# A nanobody against the redoxin domain of a *Lacibacter* protein

## The starting interface

The target is a redoxin domain-containing protein from *Lacibacter*, and the binder is a nanobody, a single antibody domain that contacts its target mainly through three loops, CDR1 to CDR3. Redoxin domains share the thioredoxin-like fold, a central sheet flanked by helices. All structures and outcomes below are computed, from scored models of the complex, and none is measured. Residues are numbered sequentially along each chain, not by an antibody scheme.

Target sequence: MRNILFTVVLFLAAFNIQAQTKADTIPAHLQNLRLPDFKLLLTDSSTSFYTEQLSKKKTTVLMSFSPDCDHCKNQTKELIENIQKLKSVQIVMATTYPFEMMKQFYIDYQISTYKNIIMGRDVLYFFPKYYRNHYLPLITIYNKNGELIHYFDGGVPTAKLIELATK

Starting nanobody sequence: QVQLQESGGGLVQSGGSLRLSCAASRNDSLIIRLGWYRQAPGNQRELVASISGNGSTNYVDSVKGRFTISRDIAENTVYLQMNSLNPEDTAVYYCKGLVLGSRELTTYWGKGTQVTVSS

Predicted structure:
Amino acid sequence: MRNILFTVVLFLAAFNIQAQTKADTIPAHLQNLRLPDFKLLLTDSSTSFYTEQLSKKKTTVLMSFSPDCDHCKNQTKELIENIQKLKSVQIVMATTYPFEMMKQFYIDYQISTYKNIIMGRDVLYFFPKYYRNHYLPLITIYNKNGELIHYFDGGVPTAKLIELATK
Amino acid sequence: QVQLQESGGGLVQSGGSLRLSCAASRNDSLIIRLGWYRQAPGNQRELVASISGNGSTNYVDSVKGRFTISRDIAENTVYLQMNSLNPEDTAVYYCKGLVLGSRELTTYWGKGTQVTVSS
Repeated sequence: MRNILFTVVLFLAAFNIQAQTKADTIPAHLQNLRLPDFKLLLTDSSTSFYTEQLSKKKTTVLMSFSPDCDHCKNQTKELIENIQKLKSVQIVMATTYPFEMMKQFYIDYQISTYKNIIMGRDVLYFFPKYYRNHYLPLITIYNKNGELIHYFDGGVPTAKLIELATK
Repeated sequence: QVQLQESGGGLVQSGGSLRLSCAASRNDSLIIRLGWYRQAPGNQRELVASISGNGSTNYVDSVKGRFTISRDIAENTVYLQMNSLNPEDTAVYYCKGLVLGSRELTTYWGKGTQVTVSS
């Protein structure tokens, strides 16, 4: 009786050890590398912009940002200074920050003058939930087929961005 | 900082086999997607086989049934098993990987490894 119970406990312990075999997998959010479906509220506070409105034949740069983030301000300044080198690229700038802060940033950087930049508010907090980034700005690059080819958690030198996005 | 390194190339007789490996140089990186490419003298570099983030594989017609791409996620290594080799498979083989680092996900090329198949 005592030996039978001890044998059963050892069997269950050995079974549990074997059931805990390690398996490494690709992170779930990197198994699907397609440009995600998203919705942004534009600067008029009433018009929505959706993923399907993007050109299916252009490289897409998505930039998650905060209007009060110094790295985001520097990245934006450098993008604008080099915008002629990026005219073949569609740029989406998204923030979860309050609409009035986004609108002020939009005015301050004269975003309305750049045809290839779309700025909107991520009202549903889709981007931080989807990308799980730790820093800002988050820069993601999708090729003309809508496949993720690069991302940078915390920004990227603009010369490197141009190199990667215009090839 | 991440580098991809091919290994396993060499000289082999027609009908023989080779296994290529592509590994990342850093412990804190992860290969998400990888393609094997080859370039014969006078030709453009061409995709041979690829493996995606979800494990789906793709092959060009000339290697189907002979070549197998596989990934060992724990070892952070991608393999190309090449069977029934013929002289037309002679080329420099390169890996191109989408690699996740600590703060970035981007593509890297390896330096290439020579595969020579003698008749």

The modelled site has two parts. One is a target loop running from Lys22 to Leu33, rich in apolar side chains. The other is a target strand, Ile149 to Asp153. Binder CDR1 lies on the loop, with Leu30 and Ile32 packing on target Ile26, and Ile32 also reaching target Leu30 and Leu33. Arg33 of the binder packs on target Leu33 and hydrogen-bonds through its side chain to the backbone of target Leu148. In CDR2, Asn54 packs on target Gln31, while framework residues Arg71 and Ile73 cover the stretch from Asp24 to Ile26.

CDR3 runs along the strand. Binder Arg103 and Leu105 form backbone-to-backbone hydrogen bonds with target Asp153 and Tyr151. Around them, Leu98 packs on target Leu33 and Ile149, Leu100 on target Leu30, Glu104 on target Phe152, and Leu105 on target Leu148 and Tyr151. Arg103 also contacts target Tyr135, and Thr106 hydrogen-bonds to target His150.

## CDR2 and the base of CDR1

The variant G53T places a threonine in CDR2, and it is predicted to be severely damaging. Gly53 only grazes target Ile26, Leu30 and Gln31, yet with Thr53 the model no longer settles on a reliable arrangement. A likely reason is size: the binder backbone runs close to the target loop here, leaving little room for a branched side chain. The working design keeps Gly53.

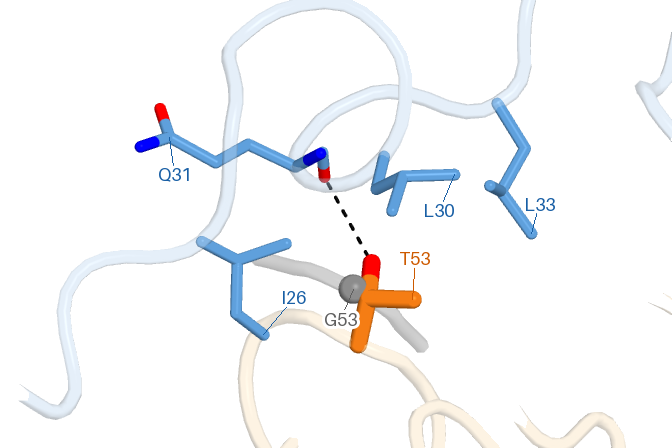
Close-up of G53T, with the old side chain in gray, the new one in orange and target residues Ile26, Leu30, Gln31 and Leu33 in blue. Throughout, dashed lines are the polar contacts of just the one model drawn; some don't hold up in repeat predictions, and the text doesn't count them.

The next variant joins R33A in CDR1 to T106N in CDR3. The pair outperforms the starting design in silico and is carried forward. Ala33 gives up the hydrogen bond to the backbone of target Leu148 and keeps only a light touch on target Leu33, whereas Asn106 preserves the hydrogen bond to target His150. Removing a charged side chain from a largely apolar area may help, but the two mutations are not separated, so neither can be credited.

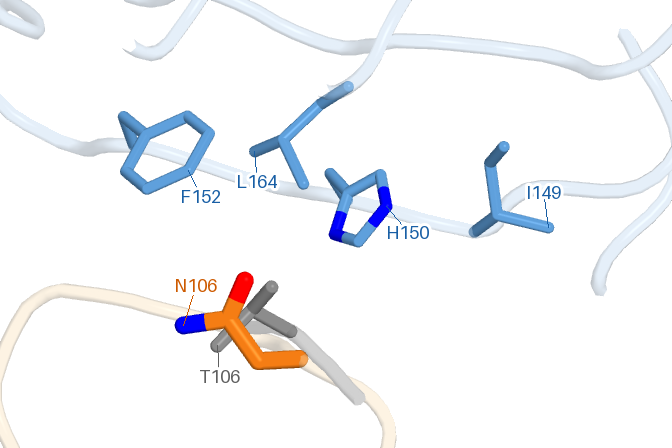
Close-up of T106N, with target residues Ile149, His150, Phe152 and Leu164.

## CDR3 along the target strand

L105K and T107V are introduced together, and the variant is predicted to destabilize the complex strongly. In the working design, Leu105 packs on target Leu148 and Tyr151 and pairs with Tyr151 through the backbone, while Thr107 lies lightly against target Ile149 and His150. No dependable model of the variant emerges. Lysine's positive charge is poorly suited to the apolar surroundings of Leu105, which probably contributes, although the share due to T107V is unknown. Both mutations are dropped.

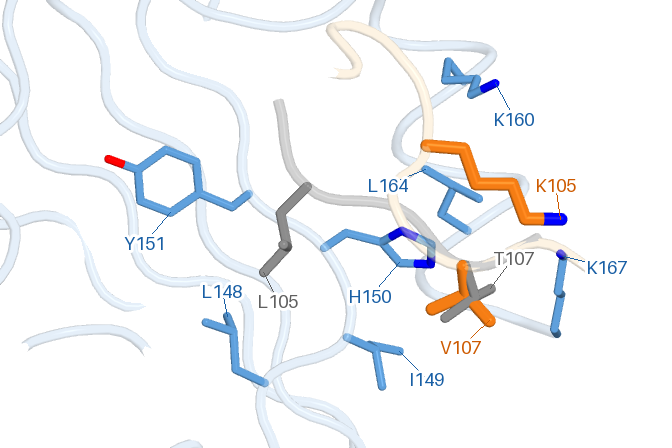
The L105K and T107V variant laid onto the earlier design's pose, with target residues Leu148, Ile149, His150, Tyr151, Lys160, Leu164 and Lys167.

L100Y exchanges an aliphatic side chain for an aromatic one, and the variant underperforms the working design in silico. The contacts do not explain this. Tyr100 retains the packing of Leu100 on target Leu30 and adds target Tyr151, while binder Ile32 gains contact with target Leu33. The working design keeps Leu100.

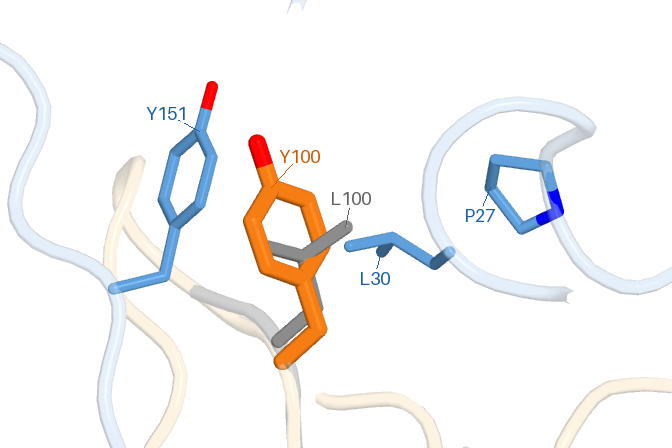
Close-up of L100Y, with target residues Pro27, Leu30 and Tyr151.

T107P acts at the far end of the CDR3 contact strip, and it is predicted to be advantageous. Thr107 merely grazes target Ile149 and His150; Pro107 packs properly on His150. Since this mutation is made alone, the gain belongs to it. Proline's apolar ring plausibly suits the face of the histidine better than threonine does, and its rigidity may also steady the loop. Pro107 joins the working design.

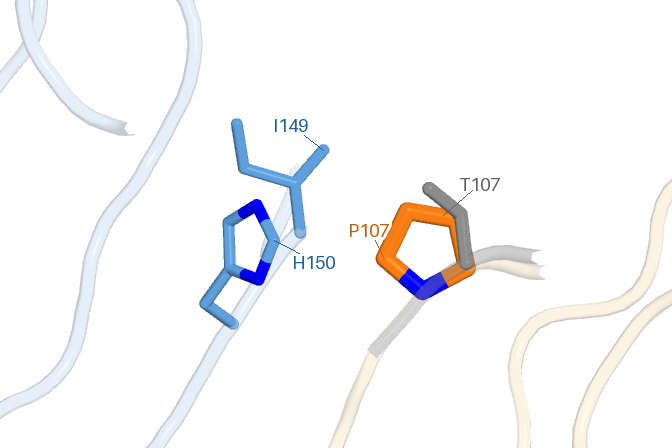
Close-up of T107P, with target residues Ile149 and His150.

N106H swaps the neighbouring asparagine for histidine, and the variant is predicted to be severely damaging. Asn106 hydrogen-bonds to target His150; His106 finds no lasting partner on the target, and the whole binder shifts in the model. The bulkier ring probably cannot occupy the place of the compact amide. Asn106 stays.

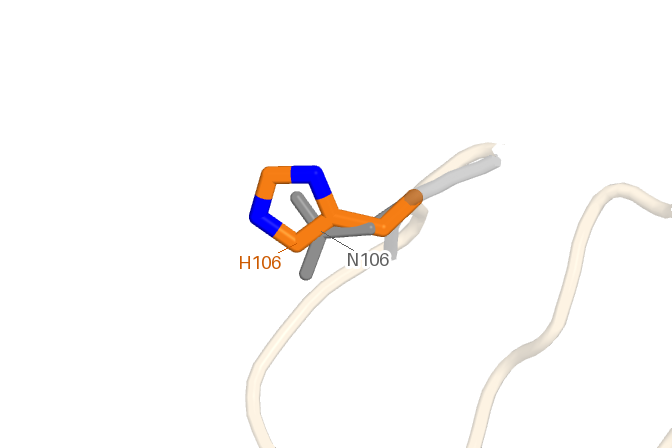
Close-up of N106H, with the old binder laid onto the new pose and no target residue close enough to be drawn.

L98F enlarges a side chain that sits between target Leu33 and Ile149. It is predicted to destabilize the complex strongly, and the model of the interface loses its reliability. Phenylalanine is just as apolar as leucine, so polarity is not the problem; the more likely difficulty is fitting a bulky, flat ring where leucine is already accommodated. Leu98 is retained.

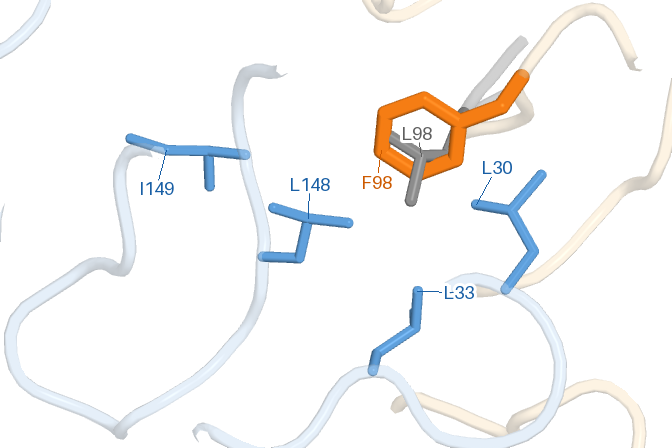
Close-up of L98F, with target residues Leu30, Leu33, Leu148 and Ile149.

L105I and N106D change two adjacent CDR3 residues, and together they fall far below the working design in silico, where the variant clearly underperforms. The contacts at stake are the packing and backbone pairing of Leu105 with target Tyr151 and the hydrogen bond from Asn106 to target His150, and no trustworthy model shows either surviving. Asp106 replaces a neutral amide with a negative charge, while Ile105 changes only the shape of an apolar side chain. Which matters more cannot be told. Neither mutation is kept.

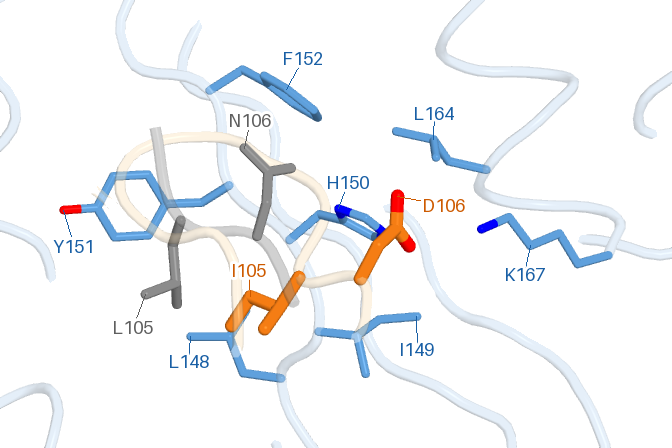
The L105I and N106D variant laid onto the earlier design's pose, with target residues Leu148, Ile149, His150, Tyr151, Phe152, Leu164 and Lys167.

## CDR1 and CDR2 over the target loop

L30Q in CDR1 is combined with G53T in CDR2, and the variant is predicted to be severely damaging. Binder Leu30 packs on target Ile26 and Pro27, an apolar pair that a polar glutamine would be expected to cover less well. Again no reliable arrangement is found. G53T is strongly unfavourable on its own in an earlier background, so the result says little about L30Q. The working design is unchanged.

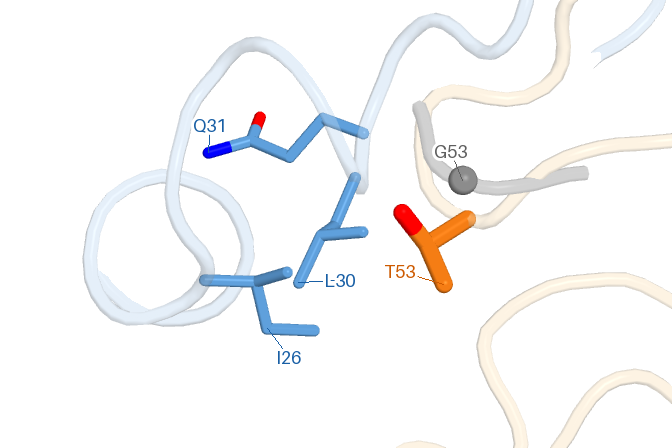
Close-up of G53T in the variant that also carries L30Q, with target residues Ile26, Leu30 and Gln31.

I31L, a conservative change in CDR1, is paired with P107T, which restores the original threonine in CDR3. The variant underperforms in silico. Leu31 touches target Ile26 as lightly as Ile31 does, whereas residue 107 moves its packing from target His150 to Ile149. Losing the proline's contact is the likelier cause, in keeping with the gain seen when T107P is made alone, but the pairing leaves some doubt. Ile31 and Pro107 remain.

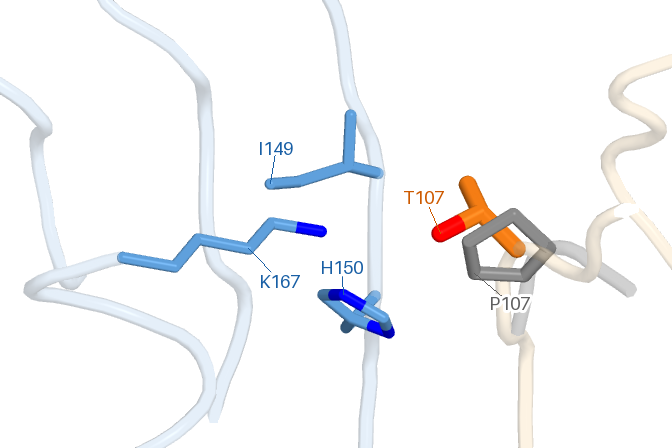
Close-up of P107T, with target residues Ile149, His150 and Lys167.

## The middle of CDR3

V99I and L100W alter neighbouring residues, and the variant is predicted to stabilize the complex relative to the working design. Residue 99 has no lasting target contact before or after. Trp100 keeps the packing on target Leu30 and adds target Tyr151, and binder Arg103 now also packs on target Asp153. Tyr100 reaches the same two residues yet is unfavourable, so the contact list alone cannot account for the gain. Tryptophan's larger, less polar surface may suit this spot better, though V99I could also contribute. Both mutations are carried forward.

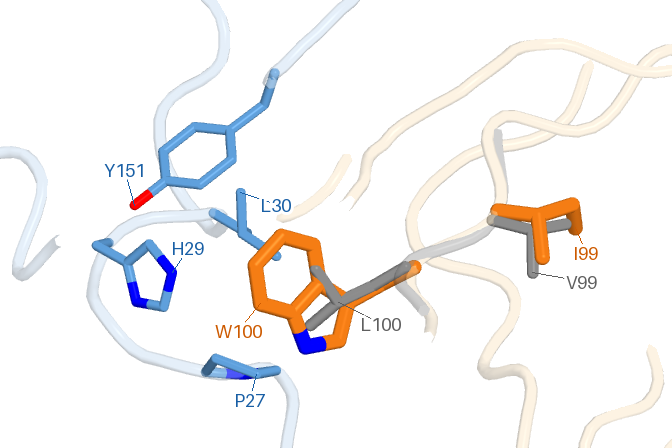
Close-up of L100W and V99I, with target residues Pro27, His29, Leu30 and Tyr151.

G101L and S102G change two residues that make no steady contact with the target, in either version. The pair is nonetheless predicted to be advantageous. Elsewhere, the side chain of binder Arg103 gains a hydrogen bond to the backbone of target Asp153, and binder Leu30 packs on target Ile26. An indirect effect through the loop is possible, but the contacts do not establish one, nor do they divide the credit. Leu101 and Gly102 enter the working design.

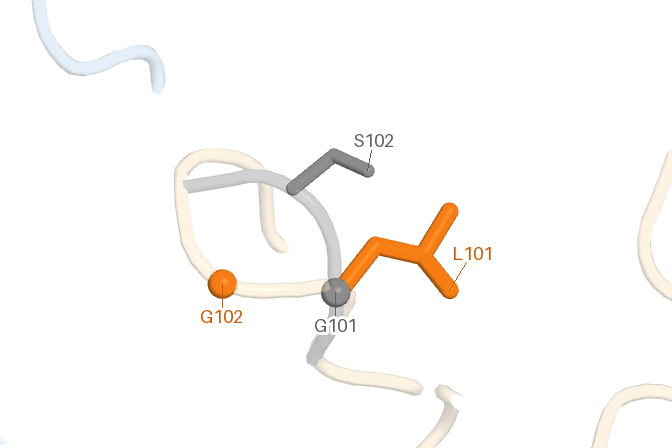
Close-up of G101L and S102G, with no target residue close enough to be drawn.

## CDR2 and the Leu98 pocket

G53M puts a long, flexible side chain at the CDR2 glycine, and it is predicted to be damaging. Met53 does pack on target Ile26 and Gln31, and binder Leu105 gains target Leu30. Against this, binder Leu30 loses target Pro27, Ile32 loses target Ile26, and Asn54 loses its backbone pairing with target Gln31. The added bulk probably displaces contacts that glycine permits. Gly53 stays.

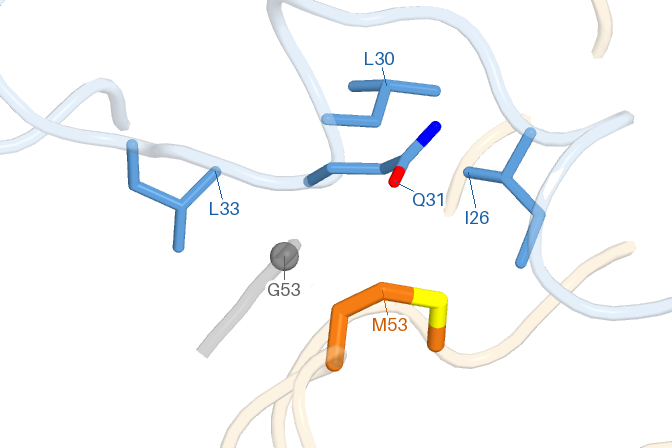
Close-up of G53M, with target residues Ile26, Leu30, Gln31 and Leu33.

A33T and L98W are tested together, and the variant is predicted to destabilize the complex strongly. Thr33 touches target Leu33 as faintly as Ala33 does. Trp98 packs on target Ile149 and hydrogen-bonds through its side chain to the backbone of target Leu148 and Ile149, but gives up target Leu33. Nearby, Leu105 exchanges target Tyr151 for Leu33, and Asn106 stops packing on target His150. The large indole likely crowds its neighbours, though A33T is not excluded as a contributor. Neither mutation is retained.

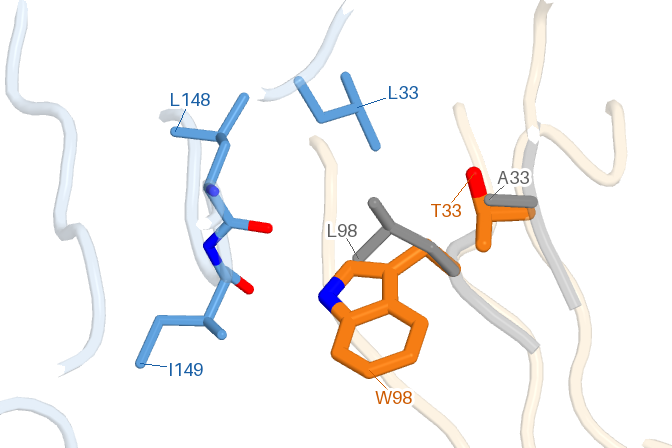
Close-up of L98W and A33T, with target residues Leu33, Leu148 and Ile149.

N54L in CDR2 accompanies a return of L98F, and the variant underperforms in silico. Leu54 preserves both the packing on target Gln31 and the backbone pairing with it. Phe98 holds on to target Ile149 but loses target Leu33, and Leu105 no longer packs on target Tyr151. The lost contacts lie around residue 98, which agrees with the damage predicted for L98F alone, but N54L may still add to it. Asn54 and Leu98 are kept.

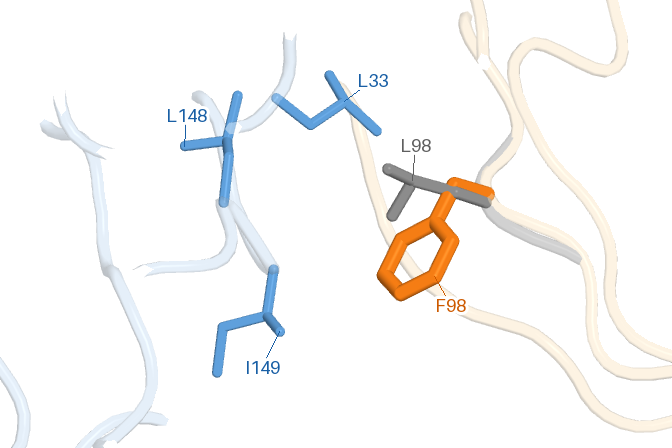
Close-up of L98F, with target residues Leu33, Leu148 and Ile149.

G53P and P107Q bring a proline into CDR2 and remove one from CDR3. The combination is predicted to be damaging. Pro53 packs on target Gln31 and Leu33, but Asn54 loses all its contact with target Gln31 and Ile32 loses target Leu33. Gln107 packs on target Ile149 instead of His150, while the backbone of Leu105 gains a hydrogen bond to His150. Proline's rigidity may disturb CDR2, but the two mutations cannot be weighed separately. The working design does not change.

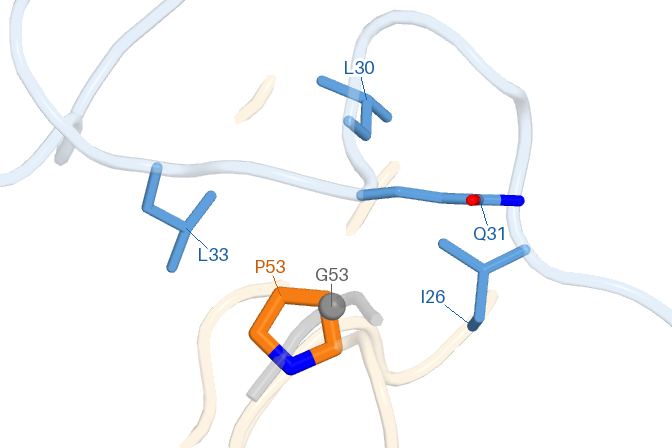
Close-up of G53P, with target residues Ile26, Leu30, Gln31 and Leu33.

## CDR1, CDR2 and the contact with His150

I32W in CDR1 is joined to N106D in CDR3, and the variant is predicted to be severely damaging. Ile32 packs among target Ile26, Leu30 and Leu33, and Asn106 both hydrogen-bonds to target His150 and packs on His150 and Phe152. The model of the variant is too uncertain to show what replaces them. Tryptophan may be too large for the space isoleucine fills, and aspartate brings a charge, but the effects are not separable. Both are discarded.

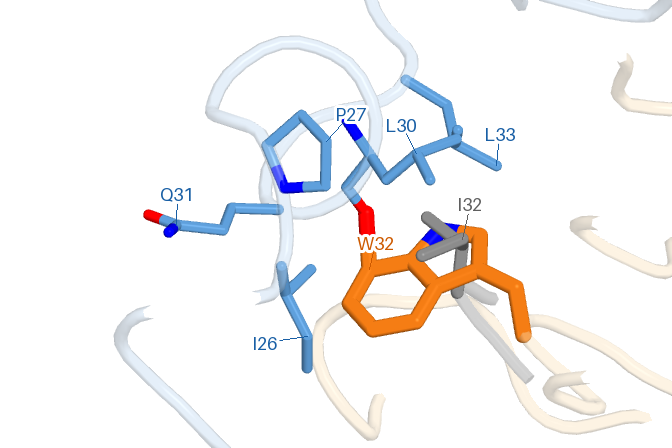
Close-up of I32W, with target residues Ile26, Pro27, Leu30, Gln31 and Leu33.

G53S and N106S place a small hydroxyl-bearing side chain at each of two positions, and the variant is predicted to be tolerated, performing about as well as the working design. Ser53 hydrogen-bonds through its side chain to the backbone of target Leu30 and Gln31, and packs on target Gln31 and Leu33. Trp100 gains target His29, and Leu105 gains target Leu30. In exchange, Asn54 loses target Gln31, Ile32 loses target Leu33, and Ser106 keeps the hydrogen bond to His150 without the packing. Gains and losses appear to balance. With no clear advantage, the pair is not carried forward.

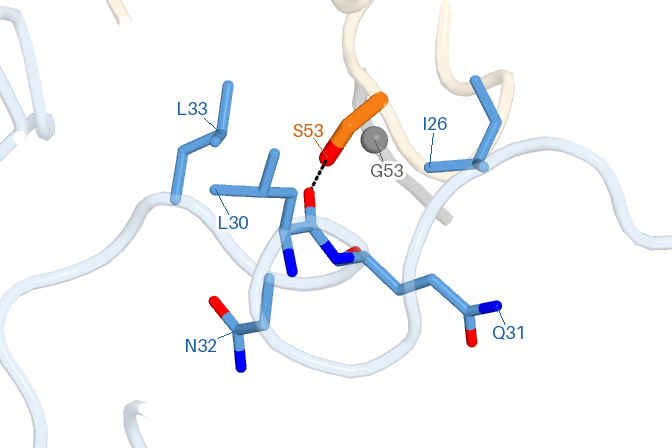
Close-up of G53S, with target residues Ile26, Leu30, Gln31, Asn32 and Leu33.

## The resulting design

The best design overall is therefore the one reached with G101L and S102G. It differs from the starting nanobody by R33A, V99I, L100W, G101L, S102G, T106N and T107P, and is predicted to outperform it by a large margin, with a confidently modelled interface.

Final nanobody sequence: QVQLQESGGGLVQSGGSLRLSCAASRNDSLIIALGWYRQAPGNQRELVASISGNGSTNYVDSVKGRFTISRDIAENTVYLQMNSLNPEDTAVYYCKGLIWLGRELNPYWGKGTQVTVSS

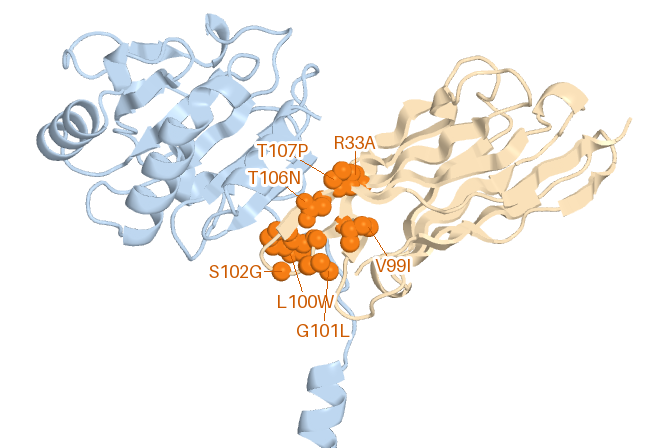
The whole final complex, with the target in pale blue, the binder in pale orange and the side chains that differ from the start as orange spheres.

## What this target wants from a binder

The predictions favour a binder that covers the apolar target loop and pairs with the neighbouring strand. On the loop, binder Leu30 and Ile32 supply compact aliphatic side chains. Polar or oversized replacements fare badly there, but only in company with other mutations. Position 53 calls for glycine: threonine and methionine are unfavourable alone, proline is unfavourable in a pair, and serine is tolerated alongside N106S. Asn54 serves mainly by meeting target Gln31.

On the strand, Leu98 is best left as leucine, since phenylalanine is damaging alone and both aromatic rings tried do poorly in pairs. Leu105 combines apolar packing with backbone pairing, and neither lysine nor isoleucine succeeds there, each in a double mutant. Position 106 needs a small, neutral side chain that can hydrogen-bond to target His150. Asparagine serves, serine is tolerated in its pair, histidine fails alone, and aspartate appears only in failing pairs. Proline at 107 has the clearest support, improving on threonine by itself.

Other lessons are less certain. Tryptophan at 100 is favoured together with V99I, whereas tyrosine alone is not, so aromaticity by itself is no guide. Alanine at 33 and the Leu101-Gly102 pair belong to successful combinations whose parts remain untested. Above all, the predictions advise against adding bulk at positions 53 and 98, where new contacts tend to cost existing ones.